# Mutations in a minibinder against a NodB homology domain

The target was a bacterial NodB homology domain-containing protein.

Target sequence: MPNVVFTIDCEGAHHDRCYTPDYIKVFEAEFVPATWLVHVSLKDPSANTNLYYHEFVHKIPSWHEMGMKVNFENERGYVEDPKERANIIWLAKDTLKSHMIKVTAFRAGAFALLPSDIPYLEEIGIVVDSSVIPDADYKMFVDWHGAPHEPYHSDKSDLKKEGNNRVLHIPVATHNGQHGYLDSGFASLEPLFEANKDCGVICLGLRDYHDSVEDLQKTIRYFRDRGAHFTTLTQAASEHYEHHEALAGVR

Starting minibinder: EEKVLKLDDDDRDEAELFVQYVARNLGLDVSLKEVKKFVKKLYEKYDPSLTYEEIAELLKEEFEK

Predicted structure:
Amino acid sequence: MPNVVFTIDCEGAHHDRCYTPDYIKVFEAEFVPATWLVHVSLKDPSANTNLYYHEFVHKIPSWHEMGMKVNFENERGYVEDPKERANIIWLAKDTLKSHMIKVTAFRAGAFALLPSDIPYLEEIGIVVDSSVIPDADYKMFVDWHGAPHEPYHSDKSDLKKEGNNRVLHIPVATHNGQHGYLDSGFASLEPLFEANKDCGVICLGLRDYHDSVEDLQKTIRYFRDRGAHFTTLTQAASEHYEHHEALAGVR
Amino acid sequence: EEKVLKLDDDDRDEAELFVQYVARNLGLDVSLKEVKKFVKKLYEKYDPSLTYEEIAELLKEEFEK
């Protein structure tokens, strides 16, 4: 029985349309929780406005999870400097805190997570990361080929290897170069779902500025018919730690 | 180093970030408004992907004096 996690990249405030209300209706009608990864942007202040949070973000039901998404960028583009990246992480946390949002789940925009980010994410209380897309063709900044497909703790120098980082990575499900974002459509993703059916956690993506409502309904029903347990990133991470502690024979 | 923008994946804000990154590495002074317009044209004109080098060539053609 797979654990299935739906994650939503919340960026709709700076696009013409935001489908968050429609996704909420589907999740609530199906009794399925999700992880809403709220983007904090230095380039798009509308993503951080009280109006966006009031109209969309604060309407997300409290039994769902709120997490943080960060694009590592400034007005001149992508940021590689570790100190500037750390400041972006802290600003994003403080912005979400100003909206009464506490987070333990994270995704780097463009999946552009670097080893130097991990200590800062851990310092602010992030326990689970979903920036890893193993063997995906998507590689604008980081190439995740060779990363594990199952939940793992990464190495301090190479995030594609197991190691001793405290954060747990829950990769987005992938198959044949495709990563599991529902804007590709249910029919396109069905082979990916079959390829990942025996994984401990199947993590799937949505973008709140895309209309994938019908595909979300189909995907939920597909996994429900197969006995899936629907959960959130942080809850899946908590269950992973409890399971591994039990196997280690603690007590 | 085969960095790639997939145009059959509509991750628009991240595509804009990538194009801005390429323009900066070329030393081109391209505004965010210009980047957004350029990326829109990429999605309309090309499929299924563009490499870093292909985007660099297209940026030079449009913005280099």

Nothing was tested at the bench; all structures and effects on binding were predicted by a model.

## The first helix and the loop before it

Relative to the starting design, D9S+D13S+L17K+R24E seemed to strongly disfavor complex formation in the model. The variant could not be placed reliably. It removed binder Asp9's salt bridge to target Arg207 and put a charge where binder Leu17 had rested against target Tyr78 and Phe141; either might have contributed.

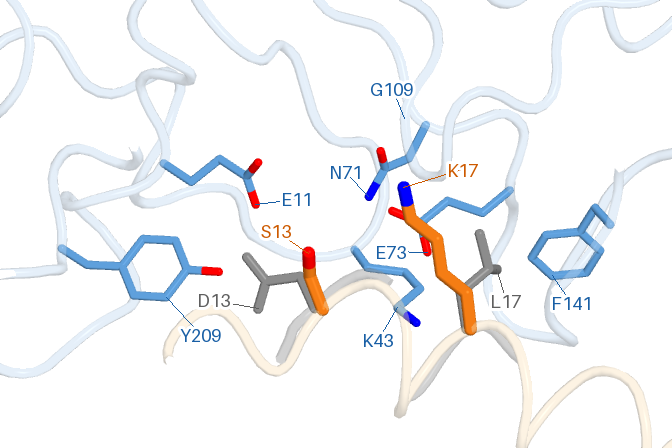
L17K and D13S overlaid on the earlier pose near target Glu11, Glu73 and Phe141, with old side chains gray, new ones orange and target residues blue. Only one of the repeated predictions is pictured each time, with dashes for its possible hydrogen bonds; the text follows the consensus of the predictions, so the two can differ.

The K3R+D11N+L17M variant was predicted to bind more avidly than the starting design. Binder Asn11 gave up a salt bridge to target Arg207 but replaced a likely repulsion from target Glu11 with a hydrogen bond. The binder's flexible Met17 kept the aromatic contacts and reached target Asn71, while its Glu14 gained hydrogen bonds to target Ala110 and Tyr138. No mutation could be credited alone, and all three entered the working design.

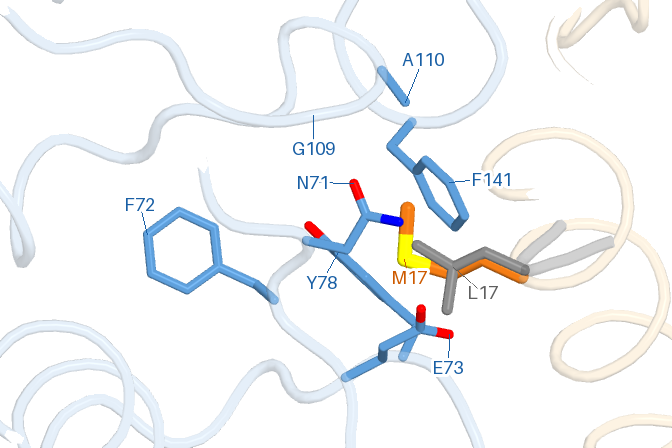
L17M beside target Asn71, Glu73, Tyr78 and Phe141.

For R3E+Q20R+Y21Q, predicted binding was much weaker than that of the working design. No dependable complex emerged. Binder Tyr21 had lain against target Tyr78 and Phe141, which glutamine would cover poorly, and binder Arg20 put a positive charge where glutamine had hydrogen-bonded to target Lys43.

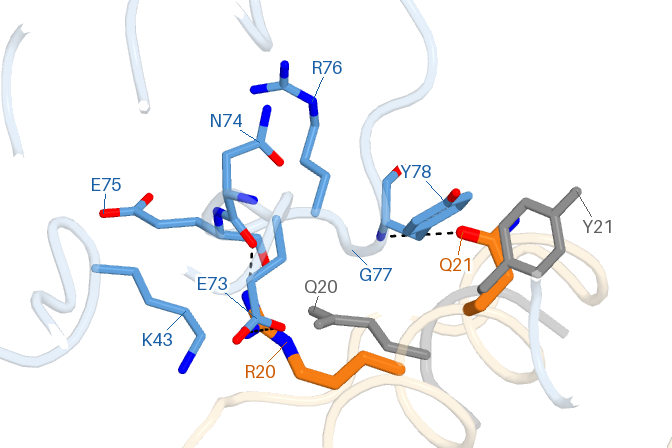
Q20R and Y21Q near target Lys43, Arg76 and Tyr78.

In the model, D9L+M17L+Y21H appeared to strongly disfavor association. Binder Leu9 could not reproduce aspartate's bonds to target His179 and Arg207, and Leu17 no longer reached target Asn71. Binder His21 kept both aromatic partners, although with a smaller, more polar ring.

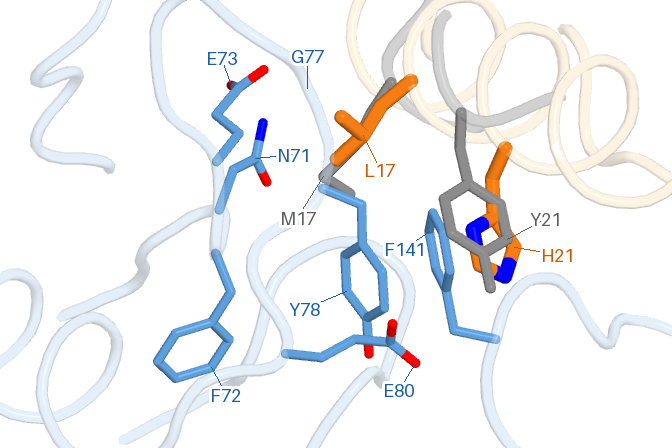
M17L and Y21H beside target Glu73, Tyr78 and Phe141.

M17L+R24K+L32S was expected to bind far less avidly than the working design. Binder Leu17 again missed target Asn71. Binder Lys24 lost arginine's hydrogen bonds to the backbone of target Arg76 and Tyr78, and the small Ser32 lost touch with target Lys43.

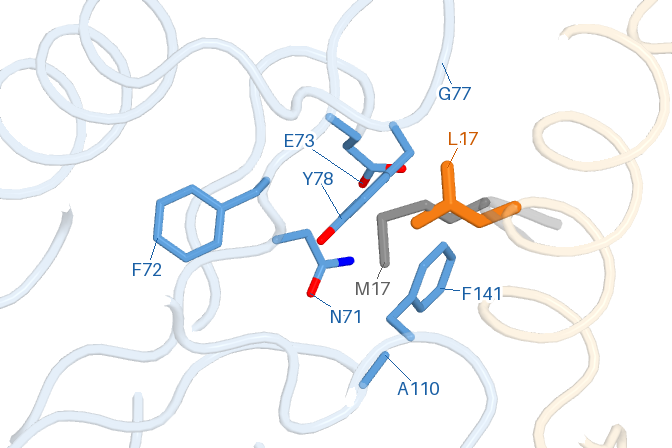
M17L among target Asn71, Gly77, Tyr78 and Phe141.

With V4Y+D9E+M17E, computed binding was much weaker. Binder Glu17 set a negative charge beside target Glu73 and the aromatic rings, probably a poor fit, and binder Glu9 held no lasting contact. The binder shifted, and its Glu14 lost hydrogen bonds to target Ala110 and Tyr138. New salt bridges and binder Tyr4's hydrogen bonds to target Asp137 and Tyr138 evidently did not compensate.

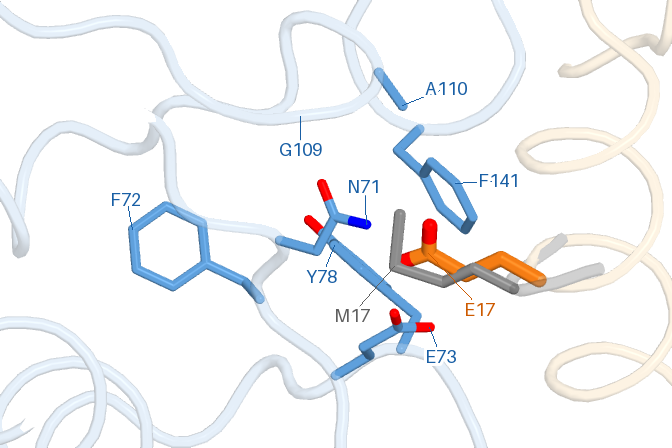
M17E beside target Glu73, Tyr78 and Phe141.

D13A+E14Q+Q20R+Y21F was predicted to strongly disfavor complex formation. Its placement was uncertain, so only the old contacts offered clues. Binder Asp13 had hydrogen-bonded to target His14, and binder Glu14 had formed a salt bridge with target Lys69. Alanine could not make the first bond, nor neutral glutamine the second.

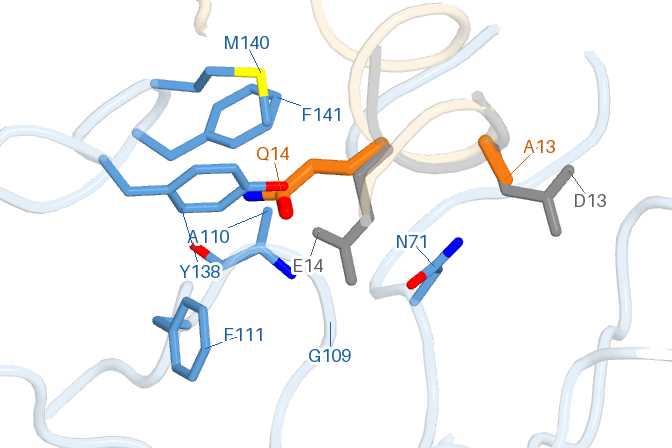
E14Q and D13A overlaid on the earlier pose near target Gly109, Ala110 and Tyr138.

## The aromatic patch and its surroundings

The K6R+F18Y+Y21F variant was predicted to bind less avidly than the working design. Both binder rings kept their partners among target Tyr78, Met140 and Phe141, so their contacts did not explain the decline. The binder's Arg6 and Asp9 both lost contact with target Tyr138, which may have mattered.

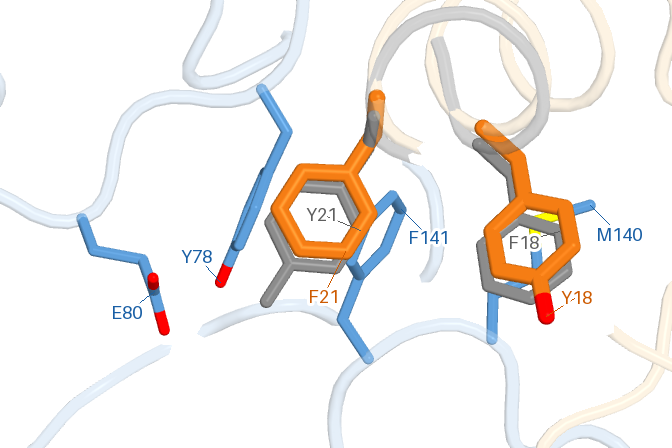
Y21F and F18Y beside target Tyr78, Met140 and Phe141.

Modelled binding of D10F+M17S+Q20Y was much weaker, with no trustworthy arrangement of the chains. Serine was probably too short to fill binder Met17's place against target Tyr78 and Phe141. Bulky rings also replaced binder Asp10, next to target His210, and binder Gln20, which had hydrogen-bonded to target Lys43 and Glu75.

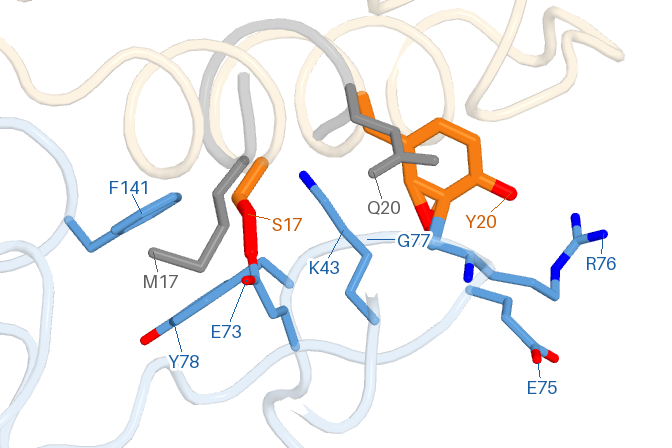
M17S and Q20Y near target Lys43, Glu75, Tyr78 and Phe141.

E1R+D10V+A15Y seemed to disfavor association in the model. Binder Val10 lost the backbone hydrogen bonds to target Tyr209 and His210, and neighboring binder Asp9 lost its salt bridge to target Arg207, suggesting a disturbed loop. Binder Arg1 made no stable contact, and Tyr15, like the alanine before it, only grazed target Met140.

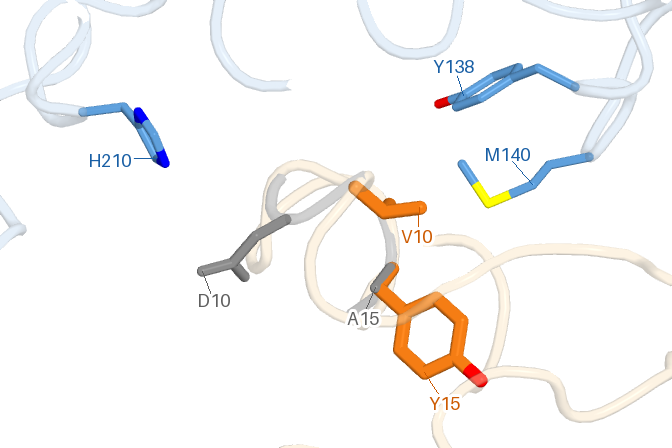
D10V and A15Y near target Tyr138, Met140 and His210.

## The loop facing the target's His179 and Arg207

D9Q+N11S+R24N+K41R was expected to bind more avidly than the working design. Binder Gln9 lost the salt bridge to target Arg207 but hydrogen-bonded to it through the backbone and stayed against target His179. Being neutral, it may have relieved repulsion from target Asp183.

Binder Ser11 kept the hydrogen bond to target Glu11 and added contact with target Tyr209. Binder Asn24 traded arginine's hydrogen bonds for simple contact with target Arg76, while binder Arg41 stayed off the interface. The four mutations, whose effects were not separated, were carried forward.

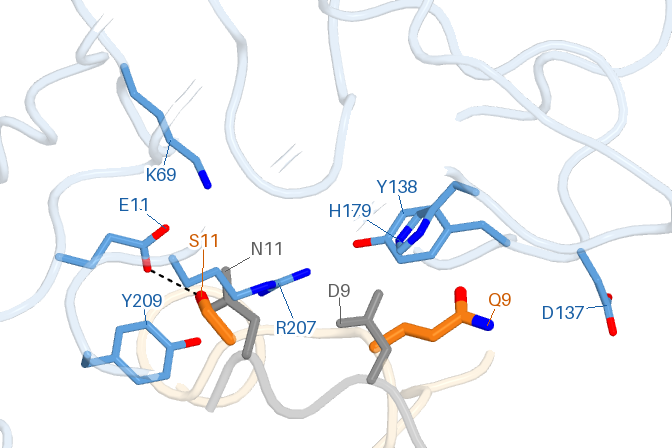
D9Q and N11S near target Glu11, His179, Arg207 and Tyr209.

For E2Q+V4I+Q9H+K36L, predicted binding was much weaker than that of the new working design. Binder His9 kept glutamine's contacts, and Ile4 kept the backbone pairing with target Lys139. The clearest loss was binder Lys36's salt bridge to target Asp44, although it may not account for so large a decline.

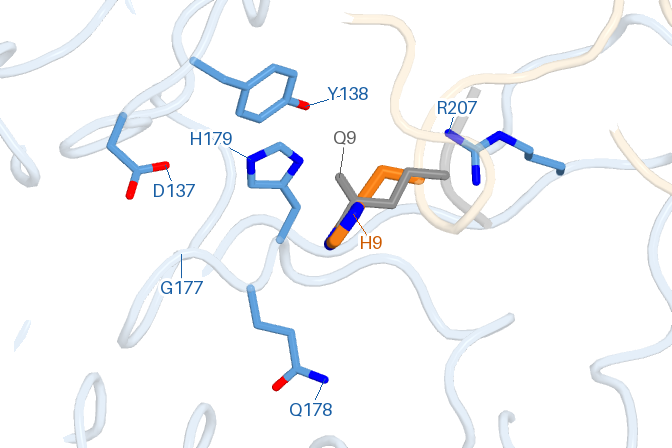
Q9H near target Tyr138, His179 and Arg207.

## The N-terminal segment and the first helix

E1F+R12E+E14D appeared to disfavor complex formation in the model. Binder Asp14, one carbon shorter than glutamate, hydrogen-bonded to target Tyr138 but lost the bonds to target Lys69 and Ala110, suggesting that reach mattered. Binder Glu12 lost arginine's contact with target His15, while binder Phe1 added contacts with target Val142 and Asp143.

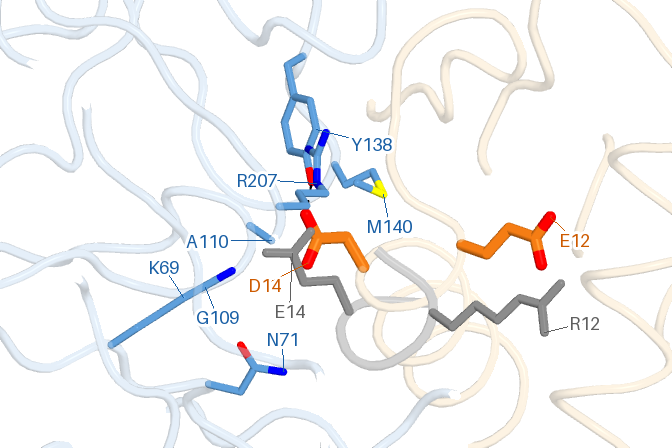
E14D and R12E, with target Lys69, Ala110 and Tyr138.

The R3L+K6E+N24D+L32D variant was predicted to bind far less avidly. The binder's Asp24 and Asp32 formed salt bridges with target Arg76 and Lys43, respectively. However, binder Leu3 lacked arginine's hydrogen bonds to the backbone of target Met140 and Phe141, and the salt bridge from binder Lys36 to target Asp44 disappeared. Those losses may have outweighed the gains.

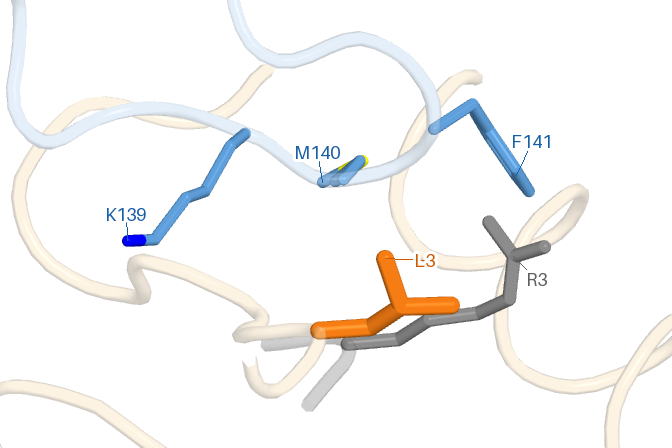
R3L beside target Lys139, Met140 and Phe141.

Computed binding of E1F+D8K+D47S was weaker than that of the working design. Binder Phe1 extended from target Lys139 across Phe141, Val142 and Asp143. Binder Lys8 only brushed target Asp183, and binder position 47 remained off the interface. The contacts did not explain this result.

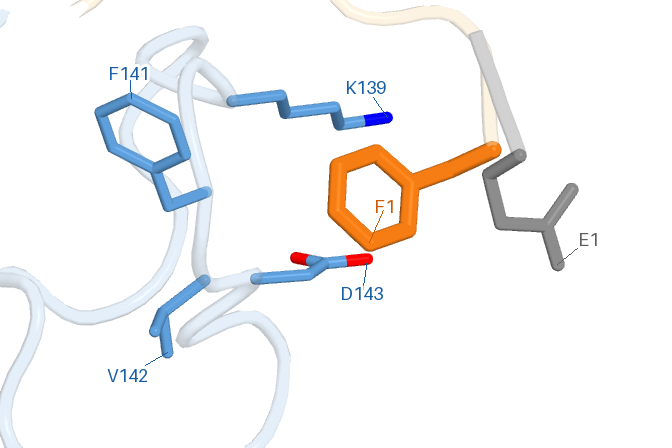
E1F against target Lys139, Phe141, Val142 and Asp143.

R3A+M17Q+Q20E+Y21K seemed to strongly disfavor association, and the model could not position the binder reliably. Binder Ala3 lacked arginine's hydrogen-bonding group, while Gln17 and Lys21 offered polar groups to target Tyr78 and Phe141, probably weakening the hydrophobic center of the interface.

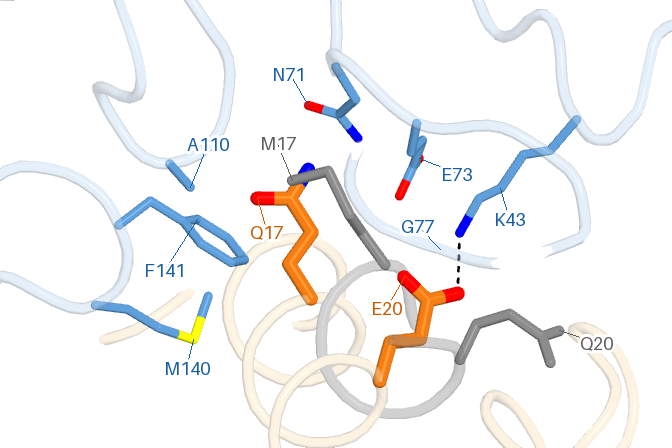
M17Q and Q20E near target Lys43, Glu73, Gly77 and Phe141.

## The complete interface

The best design carried K3R+D9Q+D11S+L17M+R24N+K41R relative to the start and was predicted to bind much more strongly, with a confidently modelled interface.

Final sequence: EERVLKLDQDSRDEAEMFVQYVANNLGLDVSLKEVKKFVKRLYEKYDPSLTYEEIAELLKEEFEK

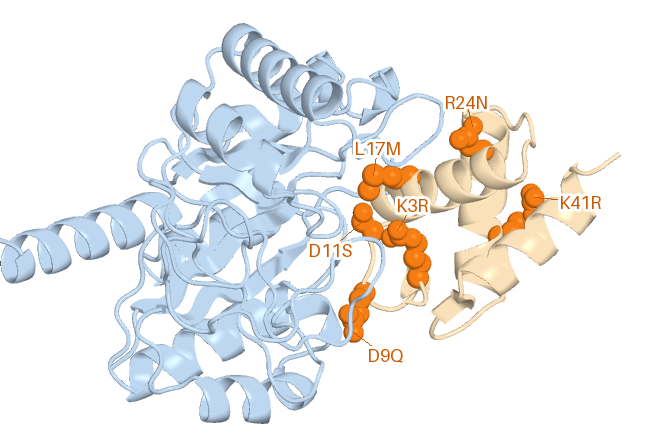
The final complex, with the target pale blue, the binder pale orange and side chains that differ from the start as orange spheres.

The predictions favored a hydrophobic face on the binder's first helix, with Met17, Phe18 and Tyr21 covering target Tyr78, Met140 and Phe141. Beside it, they favored a long acidic side chain at binder position 14 to reach target Lys69, and neutral glutamine at position 20 along target Glu75 to Gly77. In the binder loop, they favored neutral polar Gln9 and Ser11, near target Asp183 and Glu11, with Asp10 retained. At the edges, the best design relied on binder Arg3 bonding to the target backbone, Val4 pairing with target Lys139, and Lys36 meeting target Asp44.

Because mutations always came in groups, these assignments remain inferences. The predictions argued against polar or charged residues at binder positions 17 and 21, hydrophobic residues at 9 and 10, and shortening or neutralizing Glu14. Extra peripheral contacts or salt bridges did not improve predicted binding in variants that gave up established hydrogen bonds and charge pairs.